# Side chains at the interface of a minibinder and a DUF5063 protein

The target was a DUF5063 domain-containing protein from Porphyromonadaceae.

Target sequence: MKETNAGSVYSPELIEFATVGVKFCALVEQAAAHRTTDFIDKASKVLPLLYLKTALLPPYEYSEEVDFVEEYITEESYEQVRSAVESLLGSYDSFLDARHSDMQYSDTPVGASIGECLADVYQQVGNLLGVVRQSNDRAIPQAIGRCLTYFGEYWGNRLLAAAGALHELRYSEVYRTWEEEERAED

Starting minibinder: ELTLEEEIEEIDELDEEIDEITGDTEESREKLTELFFRALRFLGTKFLALFIHRFLKKVKKKNIKFFGFDLAEILDELFDDDDFEELEN

The two are predicted to dock like this:
Amino acid sequence: MKETNAGSVYSPELIEFATVGVKFCALVEQAAAHRTTDFIDKASKVLPLLYLKTALLPPYEYSEEVDFVEEYITEESYEQVRSAVESLLGSYDSFLDARHSDMQYSDTPVGASIGECLADVYQQVGNLLGVVRQSNDRAIPQAIGRCLTYFGEYWGNRLLAAAGALHELRYSEVYRTWEEEERAED
Amino acid sequence: ELTLEEEIEEIDELDEEIDEITGDTEESREKLTELFFRALRFLGTKFLALFIHRFLKKVKKKNIKFFGFDLAEILDELFDDDDFEELEN
């Protein structure tokens, strides 16, 4: 008998993931509509929540060789998110990944982009939500499985890297300067 | 994909069905689940985010245990109603 009872793949875990995931997608799609301080504050809070809700999804199996799962986030949509975040953050979009397992073999820190990290997360969240929107109940476990497999392999780390960089910005002197400028304009 | 006016109408229909739900029962939670995923299916991301905001407030007001610990309160504090007004314009 299938693991799902009452024919429902619409578990509480999926509902909560979708709730947070939609809020995250809306935030990054509309990054240009936010003040920089507001975006940093909201993103720094929603990313840990998204990480948790992703990690709590039912651990369905996924095999790239036998499972077909559609993708919904296009290269264009990815680039729109990446560039909107970069434009909003300006030079603060770039950060250095100071922890690297092979630092003894490299004198150069690994460069990273908050916009790229968030676009990577957006792609994965958006692809799962896209499958859920199609109302194909058989595809949903496979889509969750793919999402979780890639979460473990790479985009979980991209999420955490962005959250770390946004945390540093949130509690930085430049953030306080931006807040002071916003109050002076009021 | 729905037009702006059709999305507003779908939100209003969903809100009416939510308003009819009473009591913290398994039947109520199943109906709320159906409404949540209907919204997910038919609303674009911008309107869906706004619907979810209103949905969270209504579920809290009705005192129905639909979400896990404090999720509704956390999200309600992170985002505000002004986003919905922009969509309507």

All structures and binding effects here were computed, and none has been tested experimentally.

## Round 1: A72I

Ala72, in the binder's fourth helix, had no steady contact with the target. Compared with the starting design, the first reference, A72I was predicted to enhance affinity. Isoleucine made no lasting contact either, so the interface did not explain the gain. The mutation was carried forward.

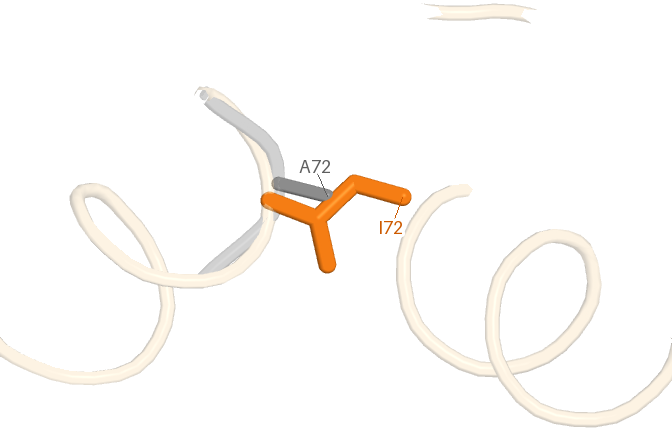
The binder's A72I is shown with the old side chain gray and the new one orange; target residues, blue in these close-ups, are too distant to be drawn here. Each close-up shows one of several predicted models, with close polar atoms joined by dashes; the discussion ignores those that don't recur across predictions.

## Round 2: K46P

Lys46, in the binder's third helix, packed against the target's Gln30. The takeaway for K46P was that predicted binding held steady. Proline gave up the contact, suggesting that it contributed little. The reference stayed unchanged.

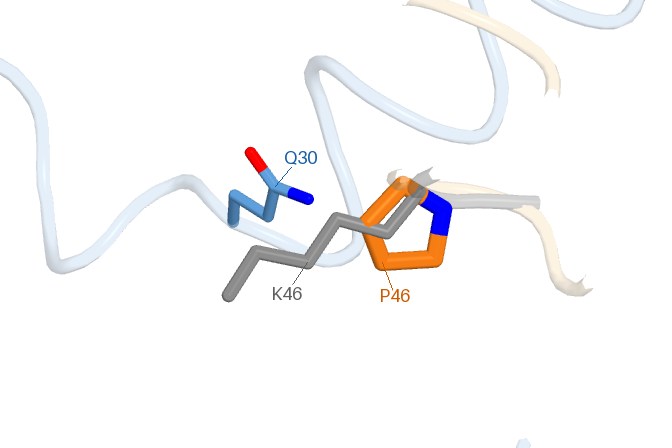
K46P is shown with the target's Gln30.

## Round 3: R41D

Arg41, in the binder's second helix, grazed the target's Arg133 and Ser135. Adding R41D was expected to make binding weaker. Aspartate only brushed Arg133 and formed no salt bridge despite its opposite charge. Perhaps it was too short to replace arginine's reach toward Ser135. Arg41 was retained.

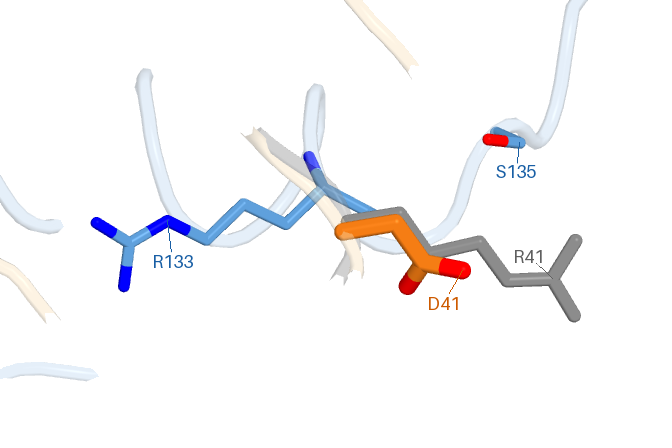
R41D is shown with the target's Arg133 and Ser135.

## Round 4: L43Q

The binder was altered by L43Q, in the loop after its second helix, where leucine formed a backbone hydrogen bond to the target's Arg133. Its modelled grip was greatly loosened.

Gln43 hardly reached Arg133. New contacts did not compensate: the binder's Phe42 made a backbone hydrogen bond to Arg133, Thr45 hydrogen-bonded to the target's Glu29, and Leu56 met the target's Thr19. Leucine's hydrophobic side chain may have held the loop in position, so even a backbone bond could have depended on it. The mutation was dropped.

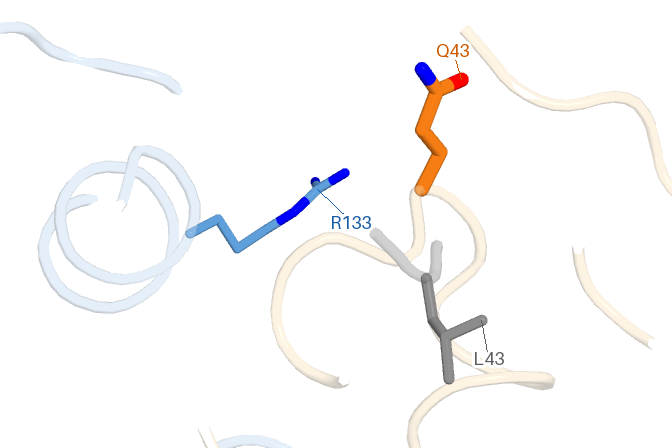
L43Q is shown with the target's Arg133, with the old binder overlaid on the new pose.

## Round 5: I74Q and L78I

In the binder's fourth helix, Ile74 lightly touched the target's Leu49, and Leu78 lay against the target's Lys45. In the I74Q/L78I variant, predicted binding was stronger than in the reference.

Gln74 still only skimmed Leu49, while Ile78 packed against the target's Lys42 as well as Lys45. Lysine has a long hydrocarbon stem, and isoleucine may have fitted these stems better. Neither mutation was tested alone, so the credit could not be divided. Both were kept.

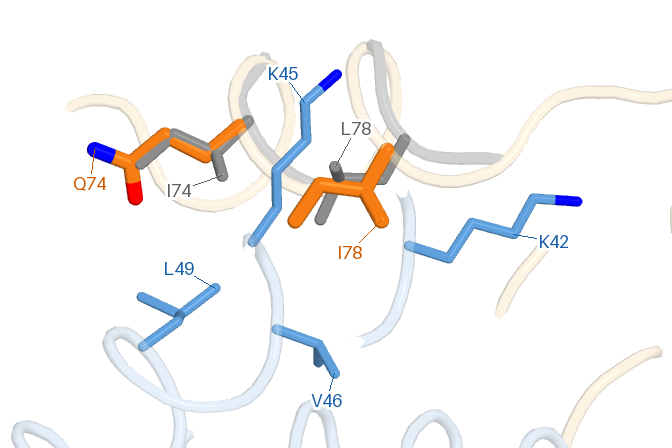
L78I and I74Q are shown with the target's Lys42, Lys45, Val46 and Leu49.

## Round 6: I78E

The binder's Ile78 now rested on the target's Lys42 and Lys45. Relative to the reference, I78E was predicted to reduce affinity sharply.

Glutamate formed a salt bridge with Lys45, but lost the Lys42 packing and came close to the target's Asp41, a like charge. Contacts also shifted around the target's Pro12 and Glu16, while the binder's Phe37 and Phe66 lost their packing on the target's Leu14 and Ile15, respectively. Repulsion and lost hydrophobic contact probably outweighed the salt bridge. Ile78 stayed.

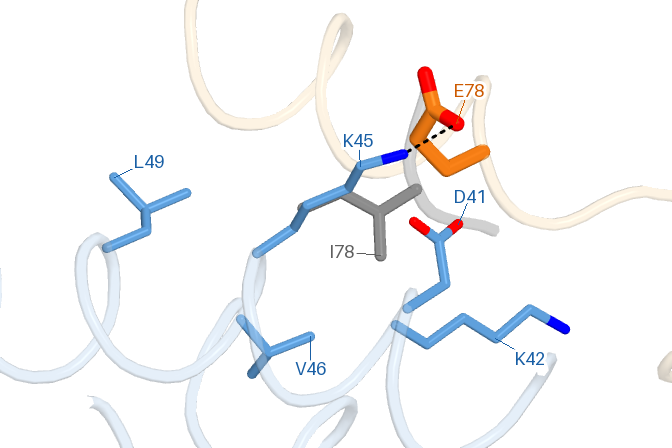
I78E is shown with the target's Asp41, Lys42, Lys45, Val46 and Leu49.

## Round 7: A49V

Ala49, in the binder's third helix, sat just within reach of the target's Val22, Lys23 and Ala26. With A49V, modelled binding deteriorated. Valine merely brushed Val22 and Ala26, and the binder's Thr45 stopped packing on the target's Cys25 and Glu29. The branched side chain may have wedged the helices apart. Alanine was retained.

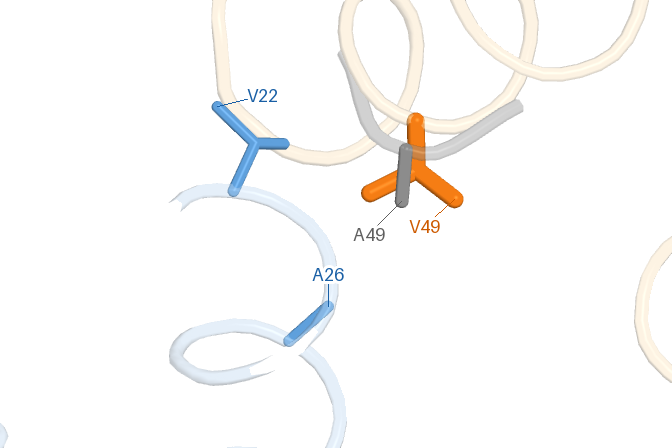
A49V is shown with the target's Val22 and Ala26.

## Round 8: L40V

Leu40, in the binder's second helix, made a backbone hydrogen bond to the target's Arg133. Introducing L40V was expected to make binding tighter.

In this model, valine touched the target's Val132 and Arg133 only lightly, while the binder's Leu75 gained packing on the target's Lys23. A smaller side chain may have let the binder settle differently, though the local contacts offered no clear explanation. This variant became the reference.

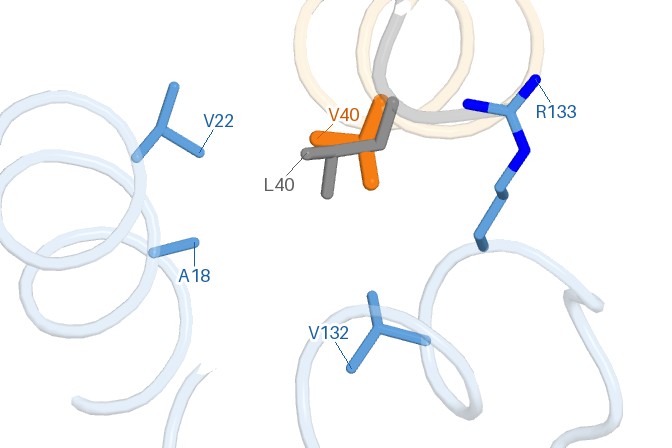
L40V is shown with the target's Ala18, Val22, Val132 and Arg133.

## Round 9: L43D

The binder was altered by L43D, replacing the loop leucine whose backbone bonded to the target's Arg133. Its predicted hold became far looser.

Aspartate had no steady target contact. The binder's Thr45 gained a hydrogen bond to the target's Glu29, but Phe36 lost its contact with the target's Thr19. Both polar replacements at position 43 had now cost the backbone bond, supporting the inference that leucine organized this loop. Leu43 remained.

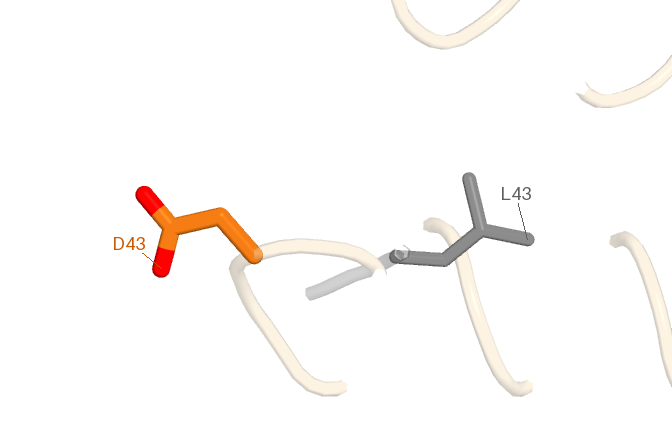
L43D is shown with the old binder overlaid on the new pose and no target residue near enough to draw.

## Round 10: L75E

Leu75, in the binder's fourth helix, packed on the target's Lys23 and Leu49. In the L75E variant, computed binding was weaker than in the reference.

Glutamate traded that packing for a salt bridge with Lys23. The binder's His53 gained a hydrogen bond to Lys23 and Gln74 settled on Leu49, but Phe36 and Phe67 both lost packing on the target's Thr19. The ion pair probably could not repay the cost of putting a charge into a largely nonpolar site. The mutation was discarded.

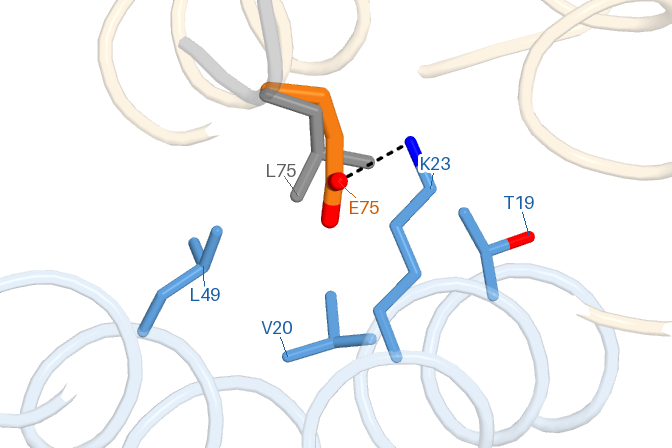
L75E is shown with the target's Thr19, Val20, Lys23 and Leu49.

## Round 11: L75M

The reference still had Leu75 against the target's Lys23 and Leu49. L75M was predicted to enhance affinity.

Methionine left Leu49 and lay across the target's Thr19, Val20 and Lys23. The binder's Phe84 also reached Lys23, although Phe36 lost Thr19. Flexible like glutamate but nonpolar, methionine could plausibly follow this surface without burying a charge. It was carried forward.

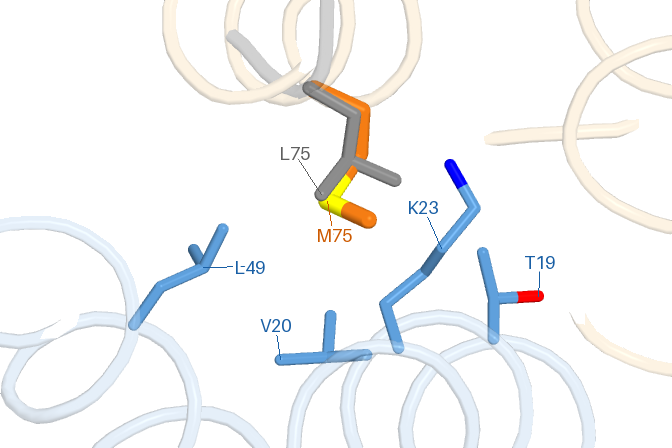
L75M is shown with the target's Thr19, Val20, Lys23 and Leu49.

## Round 12: F79M

Phe79, in the loop after the binder's fourth helix, contacted the target's Lys23, Lys42 and Val46. With F79M, predicted binding deteriorated.

Methionine kept only Lys23. The binder's Glu77 gained a salt bridge to the target's Lys45 and Ile78 engaged Lys23, but Phe67 lost packing on the target's Ile15 and Glu16. The broad aromatic ring had probably spanned a space that a slender chain could not fill. Phe79 was retained.

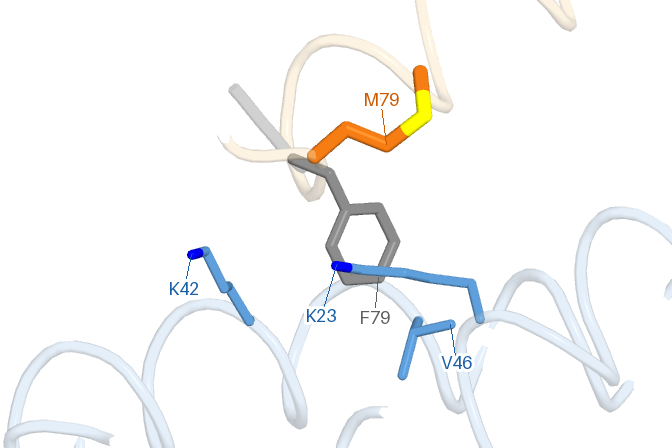
F79M is shown with the target's Lys23, Lys42 and Val46.

## Round 13: E88I

Glu88, in the binder's fifth helix, had no lasting target contact. Adding E88I was expected to leave binding about the same. Isoleucine also stayed off the interface, which likely explained the result, although the binder's Phe67 lost contact with the target's Ile15. The mutation was not adopted.

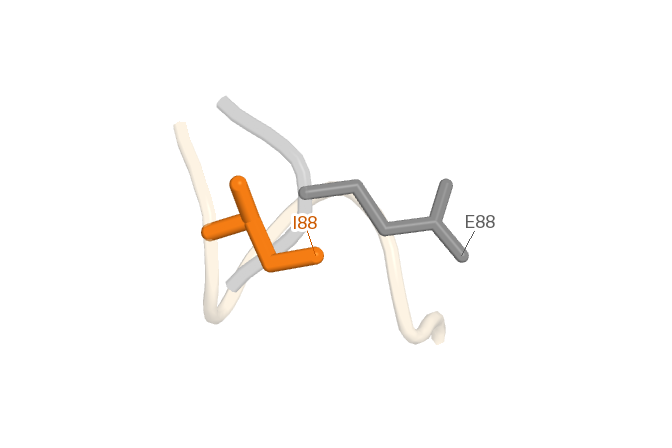
E88I is shown with no target residue close enough to draw.

## Round 14: L87F

The binder was altered by L87F, at a neighboring position that also lacked steady target contact. Its modelled grip was kept about as it was. The ring found no partner on the target, so its extra surface apparently added nothing. Leu87 stayed.

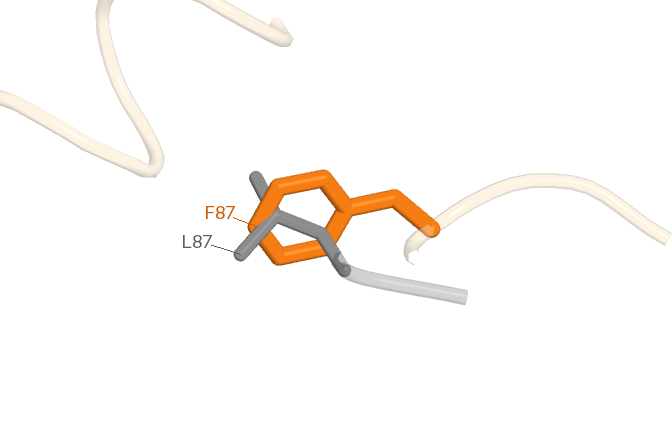
L87F is shown with no target residue in drawing range.

## Round 15: E1G and H53Y

The binder's N-terminal Glu1 made no steady target contact, whereas His53, in its third helix, hydrogen-bonded to the target's Lys23. In the E1G/H53Y variant, predicted binding was weaker than in the reference.

Gly1 remained off the interface, and the bulkier Tyr53 only grazed Lys23. The lost hydrogen bond was a plausible cause, but this pair alone could not establish that. Neither mutation was kept.

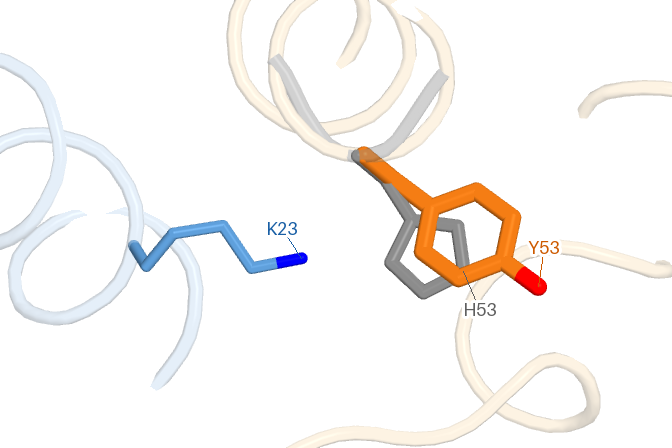
H53Y is shown with the target's Lys23.

## Round 16: E1G

Here Glu1, which had no lasting target contact, was replaced on its own. Compared with the reference, E1G was predicted to roughly preserve affinity. Glycine again made no steady contact, and the result pointed to H53Y as the source of the previous round's loss. The reference was unchanged.

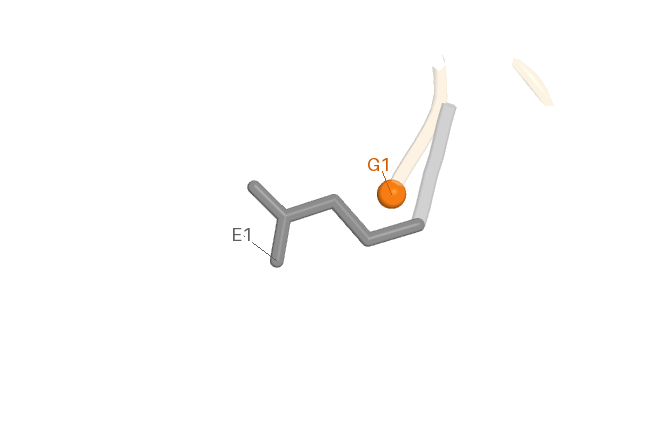
E1G is shown with no target residue nearby to draw.

## What the predictions favored

The best design came from round 11 and carried L40V, A72I, I74Q, L75M and L78I. It was predicted to bind far better than the starting design, with a confidently modelled interface.

Final minibinder: ELTLEEEIEEIDELDEEIDEITGDTEESREKLTELFFRAVRFLGTKFLALFIHRFLKKVKKKNIKFFGFDLIEQMDEIFDDDDFEELEN

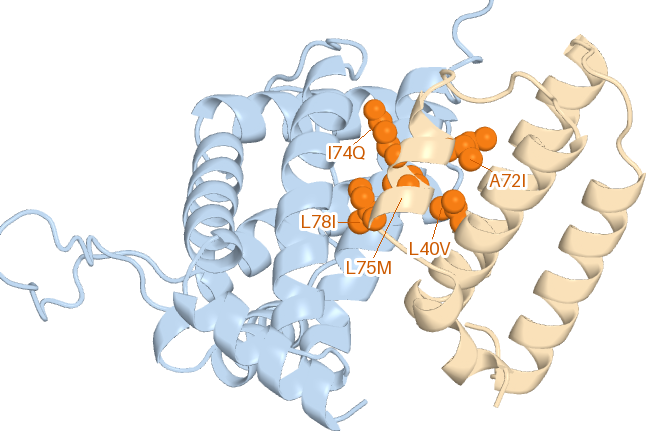
The final complex is shown with the target pale blue, the binder pale orange, and side chains that differ from the start as orange spheres.

The predictions favored broad nonpolar packing along the target's helices. The binder's Phe36, Phe37, Phe66 and Phe67 gathered around the target's Ile15, while Leu48 and Ile52 covered the target's Val22, although none of these was varied. The target's Lys23, Lys42 and Lys45 were best met by hydrophobic side chains: flexible methionine at binder position 75, branched isoleucine at 78 and an aromatic ring at 79. Histidine at 53 supplied a hydrogen bond to Lys23.

Near the target's Arg133, the models favored valine at binder position 40 and leucine at 43, both of which made backbone hydrogen bonds to it in the final complex. Arginine at 41 reached the target's Ser135, and small alanine suited position 49.

The predictions argued against polar residues at binder position 43, aspartate at 41, extra bulk at 49 or 53, and loss of the ring at 79. They also disfavored glutamate at 75 or 78, where a salt bridge to a target lysine did not make up for the packing it replaced.